Researcher: A tryptophan sits in a loop of this target, a DUF4873 domain-containing protein from Pseudonocardia, and a 93-residue minibinder is built against it.

Target sequence: MDEDDYAGPATVEVAGRELAVWARMVAVFEPTDGQTHWSGRLNSDHTLHELLDGSSTEITLRTTDGRATGKIGDPDPWGRYRVTGTGHPPFPPAPFPPAPVPLS

Starting binder: SSFLKKYGMTKEEYERDKEEFYEGYSPQMPDEENAKKLVDLIFEAFDKGEDIFDALEKNPELKKYFDSLSEDVKLNLQFAMNTANDYIKALAQ

The predicted pose of the binder on its target:
Amino acid sequence: MDEDDYAGPATVEVAGRELAVWARMVAVFEPTDGQTHWSGRLNSDHTLHELLDGSSTEITLRTTDGRATGKIGDPDPWGRYRVTGTGHPPFPPAPFPPAPVPLS
Amino acid sequence: SSFLKKYGMTKEEYERDKEEFYEGYSPQMPDEENAKKLVDLIFEAFDKGEDIFDALEKNPELKKYFDSLSEDVKLNLQFAMNTANDYIKALAQ
Repeated sequence: MDEDDYAGPATVEVAGRELAVWARMVAVFEPTDGQTHWSGRLNSDHTLHELLDGSSTEITLRTTDGRATGKIGDPDPWGRYRVTGTGHPPFPPAPFPPAPVPLS
Repeated sequence: SSFLKKYGMTKEEYERDKEEFYEGYSPQMPDEENAKKLVDLIFEAFDKGEDIFDALEKNPELKKYFDSLSEDVKLNLQFAMNTANDYIKALAQ
């Protein structure tokens, strides 16, 4: 069963505005490119929708424990926007699950 | 349900998605029983491919509950409901 690494409040910085949203996010280390990829969904927010105005764009996503720039893209049928990024995620890493293949 | 098949969603995914939807709004939705019934109604209408606002209008008690919510949460729910309605209409064409 898929589990989120983070579920809770976050702040989206976009178009010179800051919006409080509820976010569910996960980070996965990808051995094929040697980088951490993070992604998630932001709960439906009418103000966020108006600010995006149908465009995909870069955003900054913050929680109390992290901050990262990523991209915001297509909403799901409920208007929950997908966010993605590479590198250090905007939330604390999950407790040490068994790692798949180590770096090398 | 026939709409879940068209959308490609298992029953388990549907129930998880509904719980996640509720959790995202629950701090702004007083009266847990009515809040959960409202989310149930929204998801059932989506599953049936029914206009979600029409479904809400057919339930006067939940419509009254919805109208009593703060403007911010109403606007967020209305946005979600409108988005889902557009998705239903797109799949029907």

How do they meet?

Modeller: All structures and outcomes here are computed, not measured, with binding changes reflecting how a structure predictor rates each variant's interface. The target's Trp78 lies among hydrophobic binder residues, including Phe21, Phe43 and Phe46. The binder's helix 2 presents carboxylates to target Arg24 and Arg80, while helix 6 runs past target His46 and Pro77. Each trial mutates the running best and is compared with it.

Researcher: What does p.Phe46Leu, in helix 3, do?

Modeller: It is predicted to bind more weakly. Leucine still touches target Trp78, but probably covers the indole less well than an aromatic ring does. Phe46 stays.

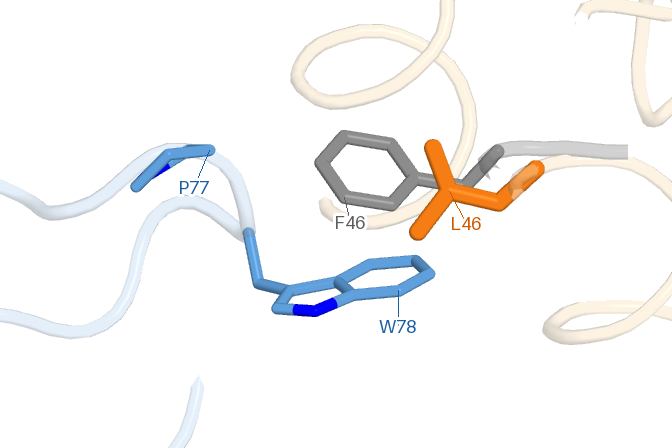
The binder's p.Phe46Leu beside target Pro77 and Trp78, with the old side chain gray, the new one orange and target residues blue. In every panel, a dashed line is a polar contact in that particular model; the description keeps to bonds found in a majority of the models.

Researcher: And p.Asp72Tyr together with p.Ala84Val, both in helix 6?

Modeller: The pair comes out far behind in the prediction and is dropped. Asp72 hydrogen-bonds to target His46, while Ala84 touches target Trp78 and makes a backbone hydrogen bond with Pro77. The mutant cannot be placed reliably, and neither mutation can be blamed individually.

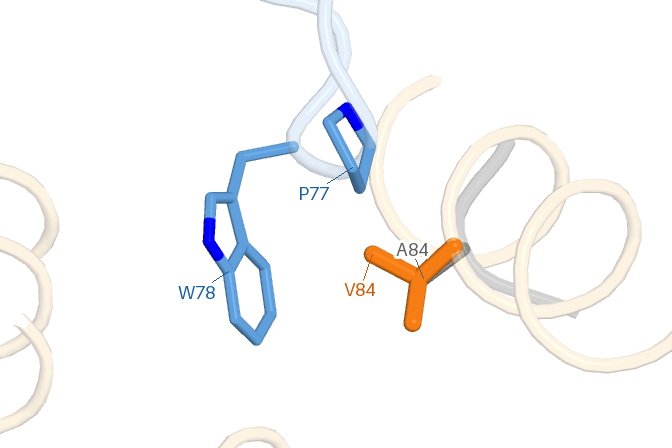
The p.Ala84Val site with target Pro77 and Trp78.

Researcher: How does p.Asp17Gly fare in helix 2?

Modeller: The calculation disfavors it, so Asp17 remains. Glycine gives up the salt bridge to target Arg80 and may also loosen the helix. The mutant's position on the target is too uncertain to say more.

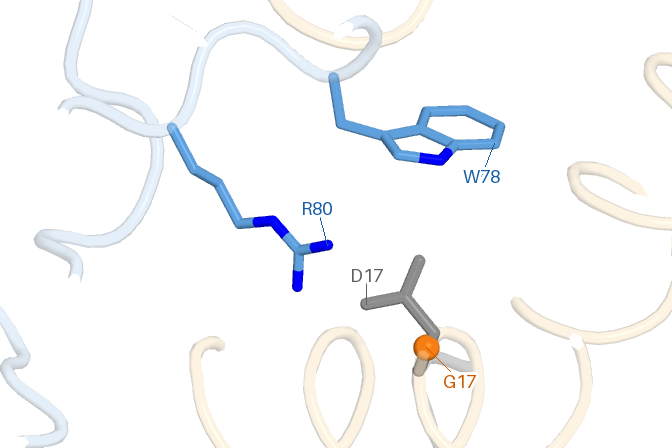
Target Trp78 and Arg80 near p.Asp17Gly.

Researcher: What about p.Ala84Glu?

Modeller: Predicted binding is much weaker, again without a dependable arrangement of the chains. A long, charged side chain plausibly fits badly where the binder's backbone comes so close to target Pro77 and Trp78. It is discarded.

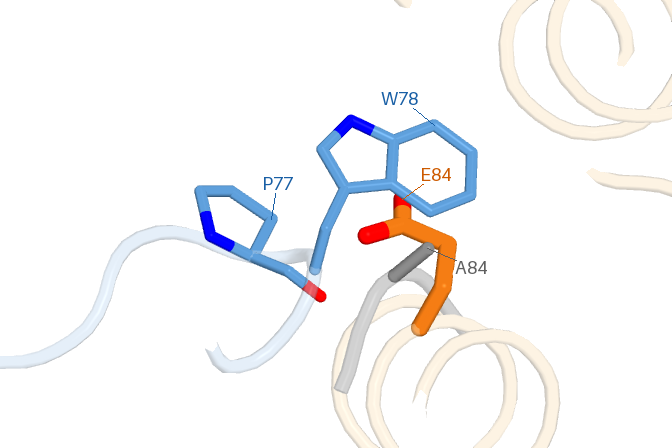
A close-up of p.Ala84Glu with target Pro77 and Trp78.

Researcher: Where does p.Asn76Tyr, in helix 6, land?

Modeller: Behind in the prediction, so it is not kept. Asn76 rests against target Asp45 and hydrogen-bonds to the His46 backbone, whereas tyrosine only grazes Ser44. Binder Leu75 also loses target His46, and a new salt bridge from binder Asp17 to target Arg41 apparently does not compensate.

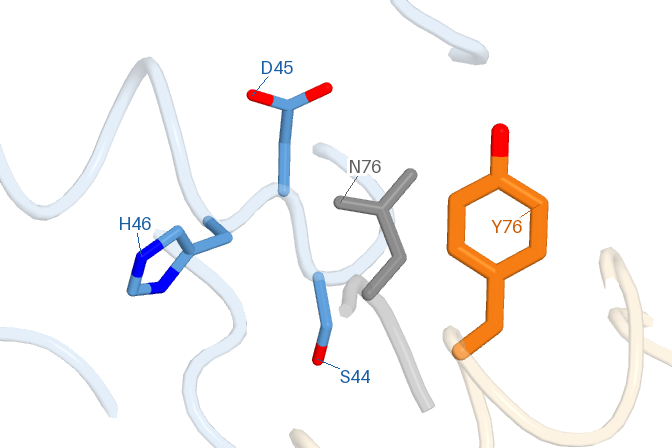
Target Ser44, Asp45 and His46 around p.Asn76Tyr.

Researcher: What happens with p.Tyr25Phe in helix 2?

Modeller: It is predicted to bind more tightly and becomes the running best. Tyrosine touches target Asn43 and hydrogen-bonds to the Ser44 backbone; phenylalanine simply leans on Ser44. Perhaps the ring settles better without a hydroxyl to accommodate, though the contacts alone do not explain the gain.

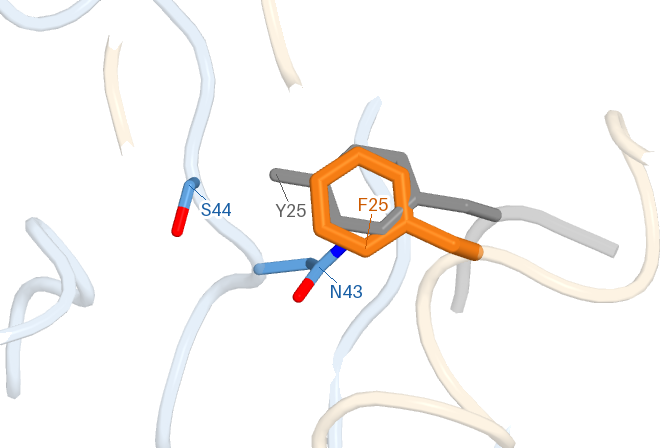
The p.Tyr25Phe mutation beside target Asn43 and Ser44.

Researcher: And p.Leu75Phe, in helix 6?

Modeller: This one is disfavored by the calculation, and Leu75 stays. Both side chains lie against target His46, so the contacts offer no clear cause. The larger, stiffer ring may fit less comfortably.

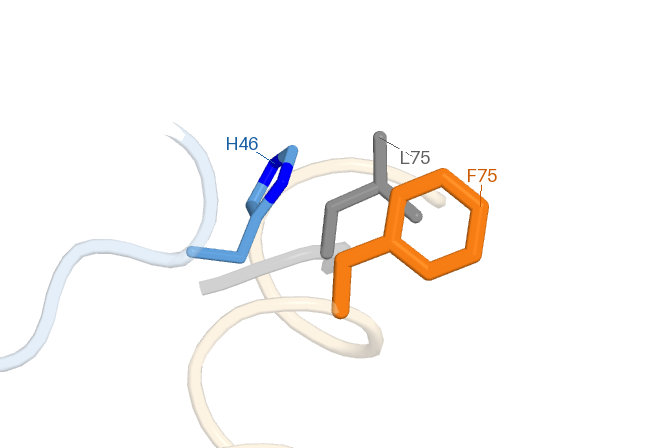
Target His46 with p.Leu75Phe.

Researcher: Suppose that helix takes both p.Asn76Glu and p.Thr83Glu.

Modeller: The prediction is about level, and neither is adopted. Glu76 keeps the hydrogen bond to the backbone of target His46 and adds one to its side chain, but approaches the like-charged Asp45. Glu83 exchanges threonine's contact with target Pro77 for Trp78. Binder Glu20 loses its bridge to target Arg80, and binder Ala80 its contact with Trp78. Gains and losses may cancel.

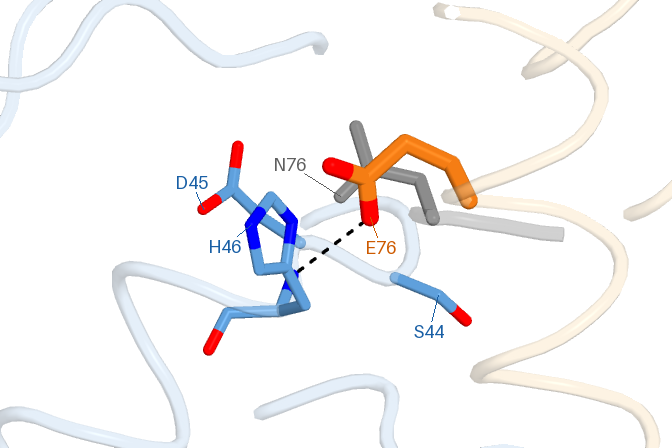
The p.Asn76Glu site with target Ser44, Asp45 and His46.

Researcher: What does p.Phe25Lys give?

Modeller: Weaker predicted binding, so Phe25 is retained. Lysine hydrogen-bonds to target Asn43 and Ser44, while binder Gly24 loses its backbone bond to Asn43. As with tyrosine, polar bonding from this position does not beat a plain ring, possibly because those groups are already well satisfied by water.

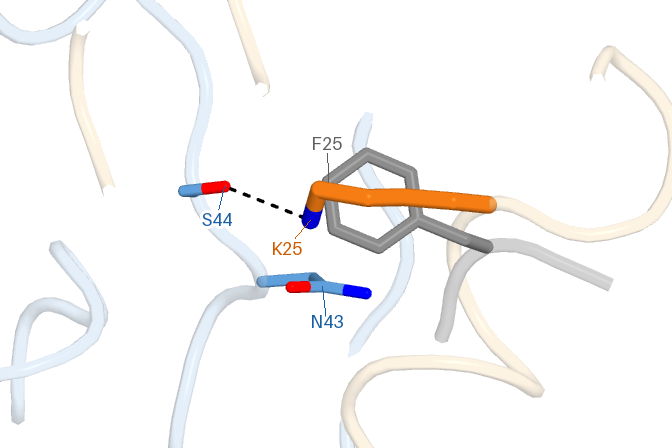
Target Asn43 and Ser44 alongside p.Phe25Lys.

Researcher: How about p.Thr83Val?

Modeller: It comes out ahead in the prediction and is carried forward. Valine keeps threonine's contacts with target Pro77 and Gly79 and also reaches Pro75, although binder Gly24 loses its bond to target Asn43. Swapping a hydroxyl for a methyl preserves the shape and probably suits the nonpolar proline rings.

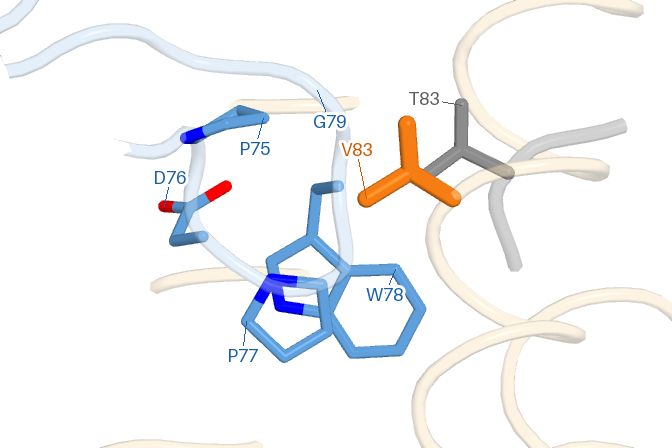
The p.Thr83Val mutation against the target loop from Pro75 to Gly79.

Researcher: What comes of p.Glu20Thr in helix 2?

Modeller: Predicted binding is essentially unchanged, and Glu20 stays. Threonine replaces salt bridges to target Arg41 and Arg80 with a hydrogen bond to Arg80, still touches Arg24, and removes a negative charge near Asp4. Elsewhere, binder Arg16 gains a bridge to target Asp4, while binder Asp17 loses hold of target Trp78. These and other shifts seem to balance.

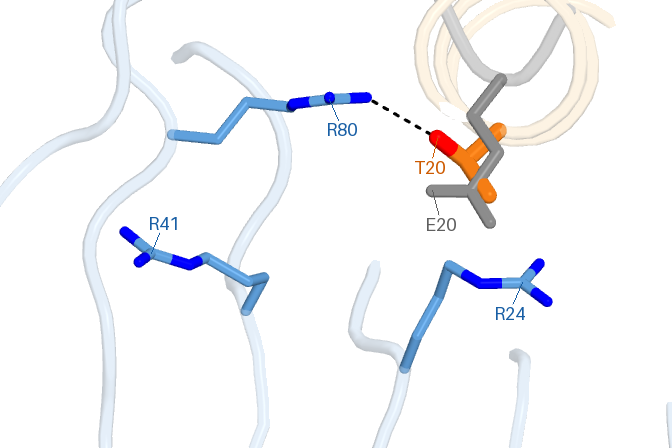
Target Arg24, Arg41 and Arg80 around p.Glu20Thr.

Researcher: And p.Glu20Asp?

Modeller: The calculation strongly disfavors it, and it is dropped. Aspartate bridges to target Arg24 and Arg80 rather than Arg41 and Arg80, and remains near Asp4. Binder Phe79 loses target His46. A shorter carboxylate may pull the binder out of position, but the contacts hardly explain so large a loss. Since threonine is tolerated, charge alone is not the answer.

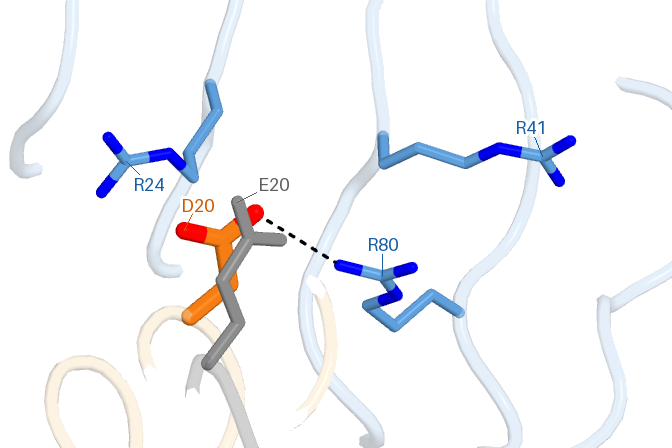
A close-up of p.Glu20Asp with target Arg24, Arg41 and Arg80.

Researcher: What is the outcome of p.Ala84Thr?

Modeller: Tighter binding is predicted, making this the running best. Threonine keeps the backbone hydrogen bond with target Pro77, adds a side-chain bond to that residue's backbone, and touches Trp78. A small polar group seems to fit where glutamate does not. Valine has a similar shape without the hydroxyl, but it appears only alongside p.Asp72Tyr, so that comparison is unsettled.

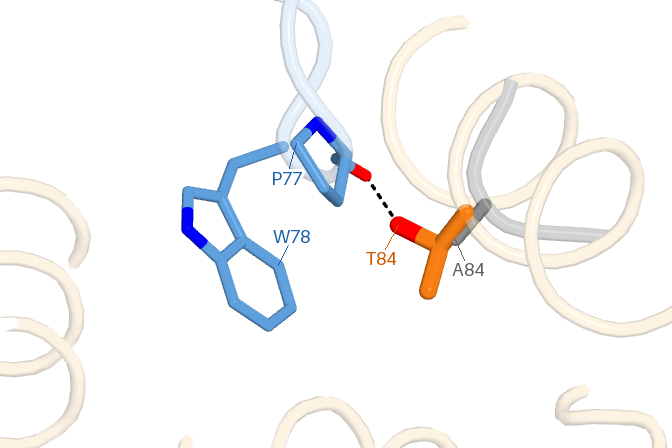
Target Pro77 and Trp78 beside p.Ala84Thr.

Researcher: How does p.Asp17Gln compare?

Modeller: It falls far behind in the prediction, so Asp17 stays. Aspartate, despite nearby target Asp76, hydrogen-bonds to Trp78 and forms a salt bridge with Arg80. Glutamine still touches Trp78 but offers only a neutral hydrogen bond, to Arg80. Binder Tyr7 and Tyr87 also lose contacts along the same target loop. Taken with glycine, this suggests a short carboxylate helps seat the loop.

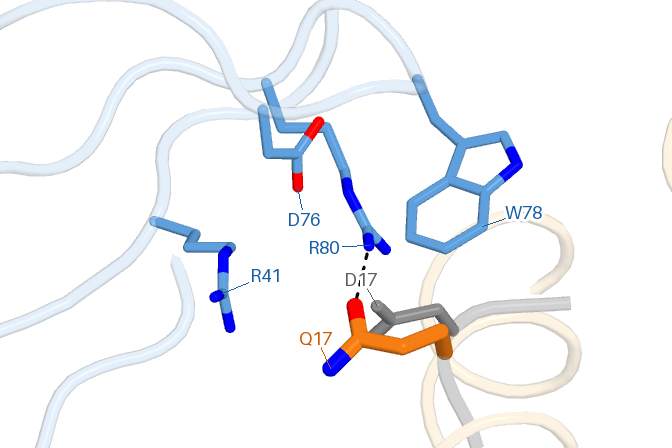
The p.Asp17Gln site with target Arg41, Asp76, Trp78 and Arg80.

Researcher: And p.Phe21Gln, also in helix 2?

Modeller: The calculation shows no real preference, and Phe21 is kept. Ring contact with target Trp78 gives way to a hydrogen bond to its backbone, apparently a fair exchange.

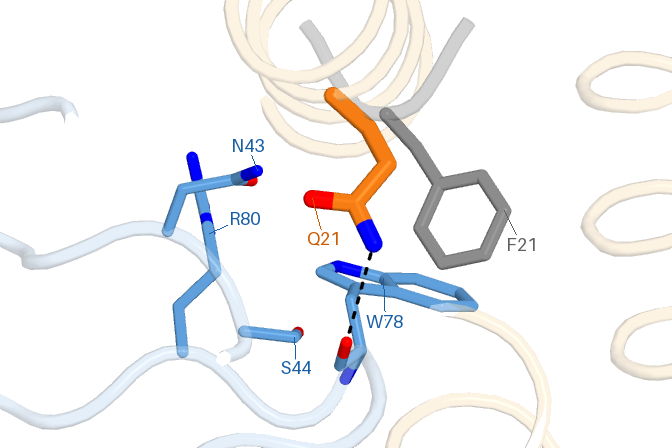
Target Asn43, Ser44, Trp78 and Arg80 around p.Phe21Gln.

Researcher: What about p.Ala80Glu in helix 6?

Modeller: It is predicted to bind more weakly and is set aside. Alanine only brushes target Ser44 and Pro77 to Gly79. Glutamate presses against Trp78, and binder Thr84 loses its backbone-to-backbone bond with target Pro77, suggesting that the added bulk or charge displaces the loop.

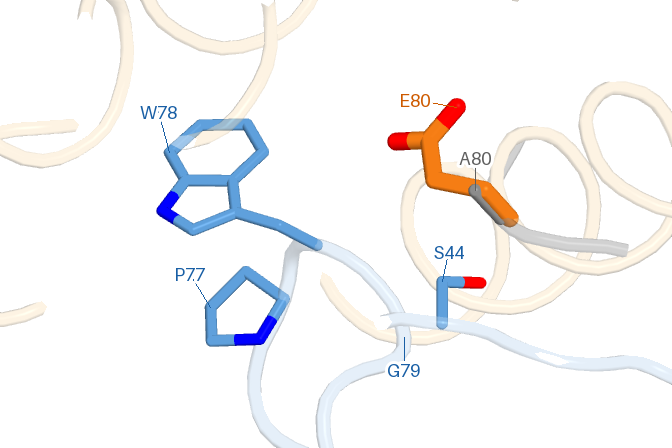
The p.Ala80Glu mutation near target Ser44, Pro77, Trp78 and Gly79.

Researcher: What if helix 2 takes p.Arg16Lys with p.Gly24Gln?

Modeller: The calculation favors the pair, and both are carried forward. Position 16 loses its salt bridge to target Asp4, and the lysine sits near the like-charged Arg41. Where glycine scarcely reaches target Asn43, Gln24 rests against it and hydrogen-bonds to both the backbone and side chain of Ser44. Binder Phe79 also gains contact with Ser44. The glutamine looks the likelier source of the gain, but no variant separates the two.

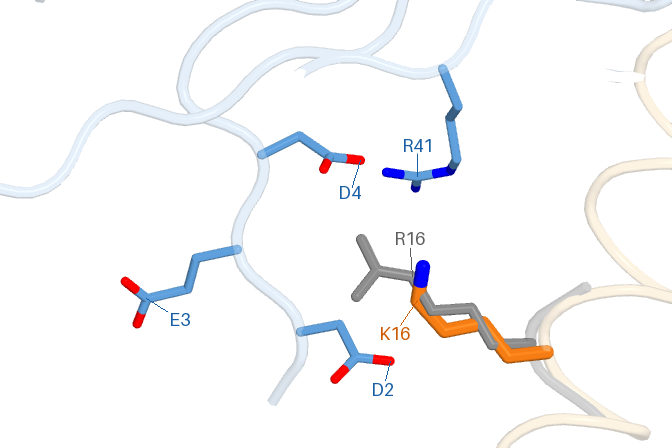
The p.Arg16Lys site with target Asp2, Glu3, Asp4 and Arg41.

Researcher: How does p.Asn76Glu do by itself?

Modeller: It comes out about even in the prediction, so Asn76 remains. Glutamate again adds a hydrogen bond to target His46 while keeping the bond to its backbone. Repulsion from Asp45 may offset that, as may lost contacts between binder Phe79 and target Gly79, and binder Val83 and target Pro75.

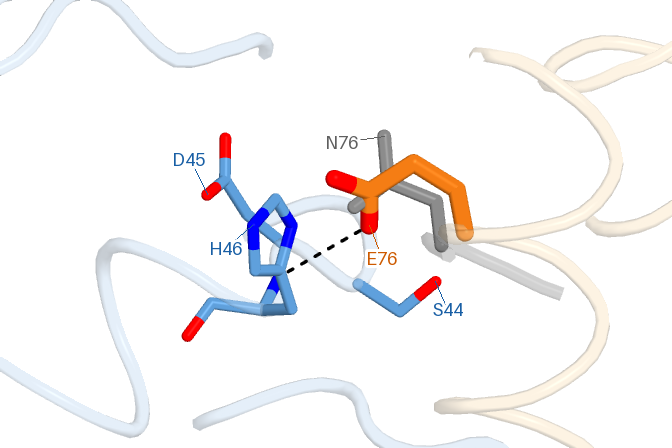
Target Ser44, Asp45 and His46 beside p.Asn76Glu.

Researcher: And p.Phe79Tyr, in helix 6?

Modeller: Predicted binding holds steady, and the mutation is not adopted. Either ring lies against target Ser44, Asp45, His46, His49 and Gly79. The hydroxyl adds a hydrogen bond to the Gly79 backbone, perhaps only repaying the cost of shedding water.

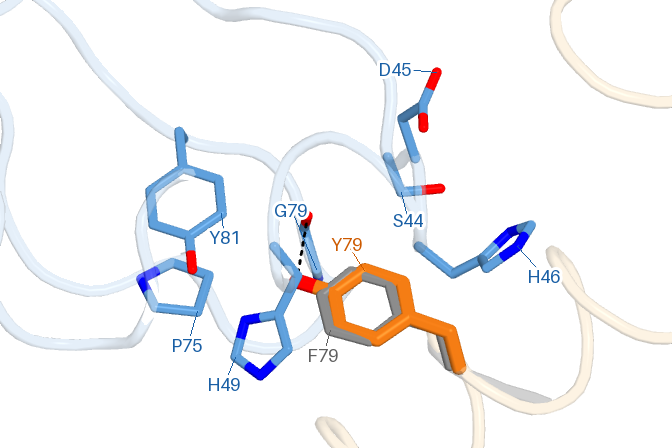
The p.Phe79Tyr mutation among target Ser44, Asp45, His46, His49, Pro75, Gly79 and Tyr81.

Researcher: Which design is best overall?

Modeller: The one carrying p.Arg16Lys, p.Gly24Gln, p.Tyr25Phe, p.Thr83Val and p.Ala84Thr. It is predicted to bind much more tightly than the starting design, with a confidently modelled interface.

Final binder: SSFLKKYGMTKEEYEKDKEEFYEQFSPQMPDEENAKKLVDLIFEAFDKGEDIFDALEKNPELKKYFDSLSEDVKLNLQFAMNVTNDYIKALAQ

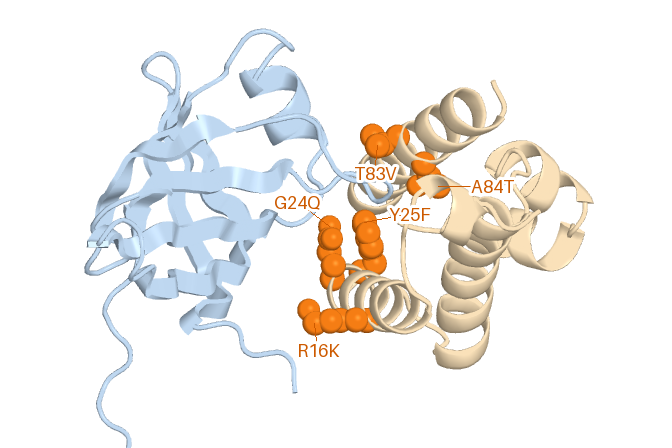
The whole final complex, with the target pale blue, the binder pale orange and side chains that differ from the start as orange spheres.

Researcher: So what does this target want from a binder?

Modeller: The predictions favor a close fit around its loop from Pro75 to Arg80. On the binder, that means aromatic Phe46 against the tryptophan, nonpolar Val83 against the prolines, Thr84 bonding to the loop's backbone, and a small residue at 80. Position 21 accepts phenylalanine or glutamine.

Facing the target's arginines, they favor binder Asp17, with glutamate or threonine at 20. Along target Asn43 to His49, they favor a binder with phenylalanine at 25, leucine at 75, asparagine or glutamate at 76, and phenylalanine or tyrosine at 79. Gln24 is supported only together with Lys16.

The calculation argues against glutamate at binder positions 80 and 84, leucine at 46, glycine or glutamine at 17, aspartate at 20, lysine at 25, and the aromatic replacements at 75 and 76. An extra hydrogen bond does not by itself ensure tighter predicted binding.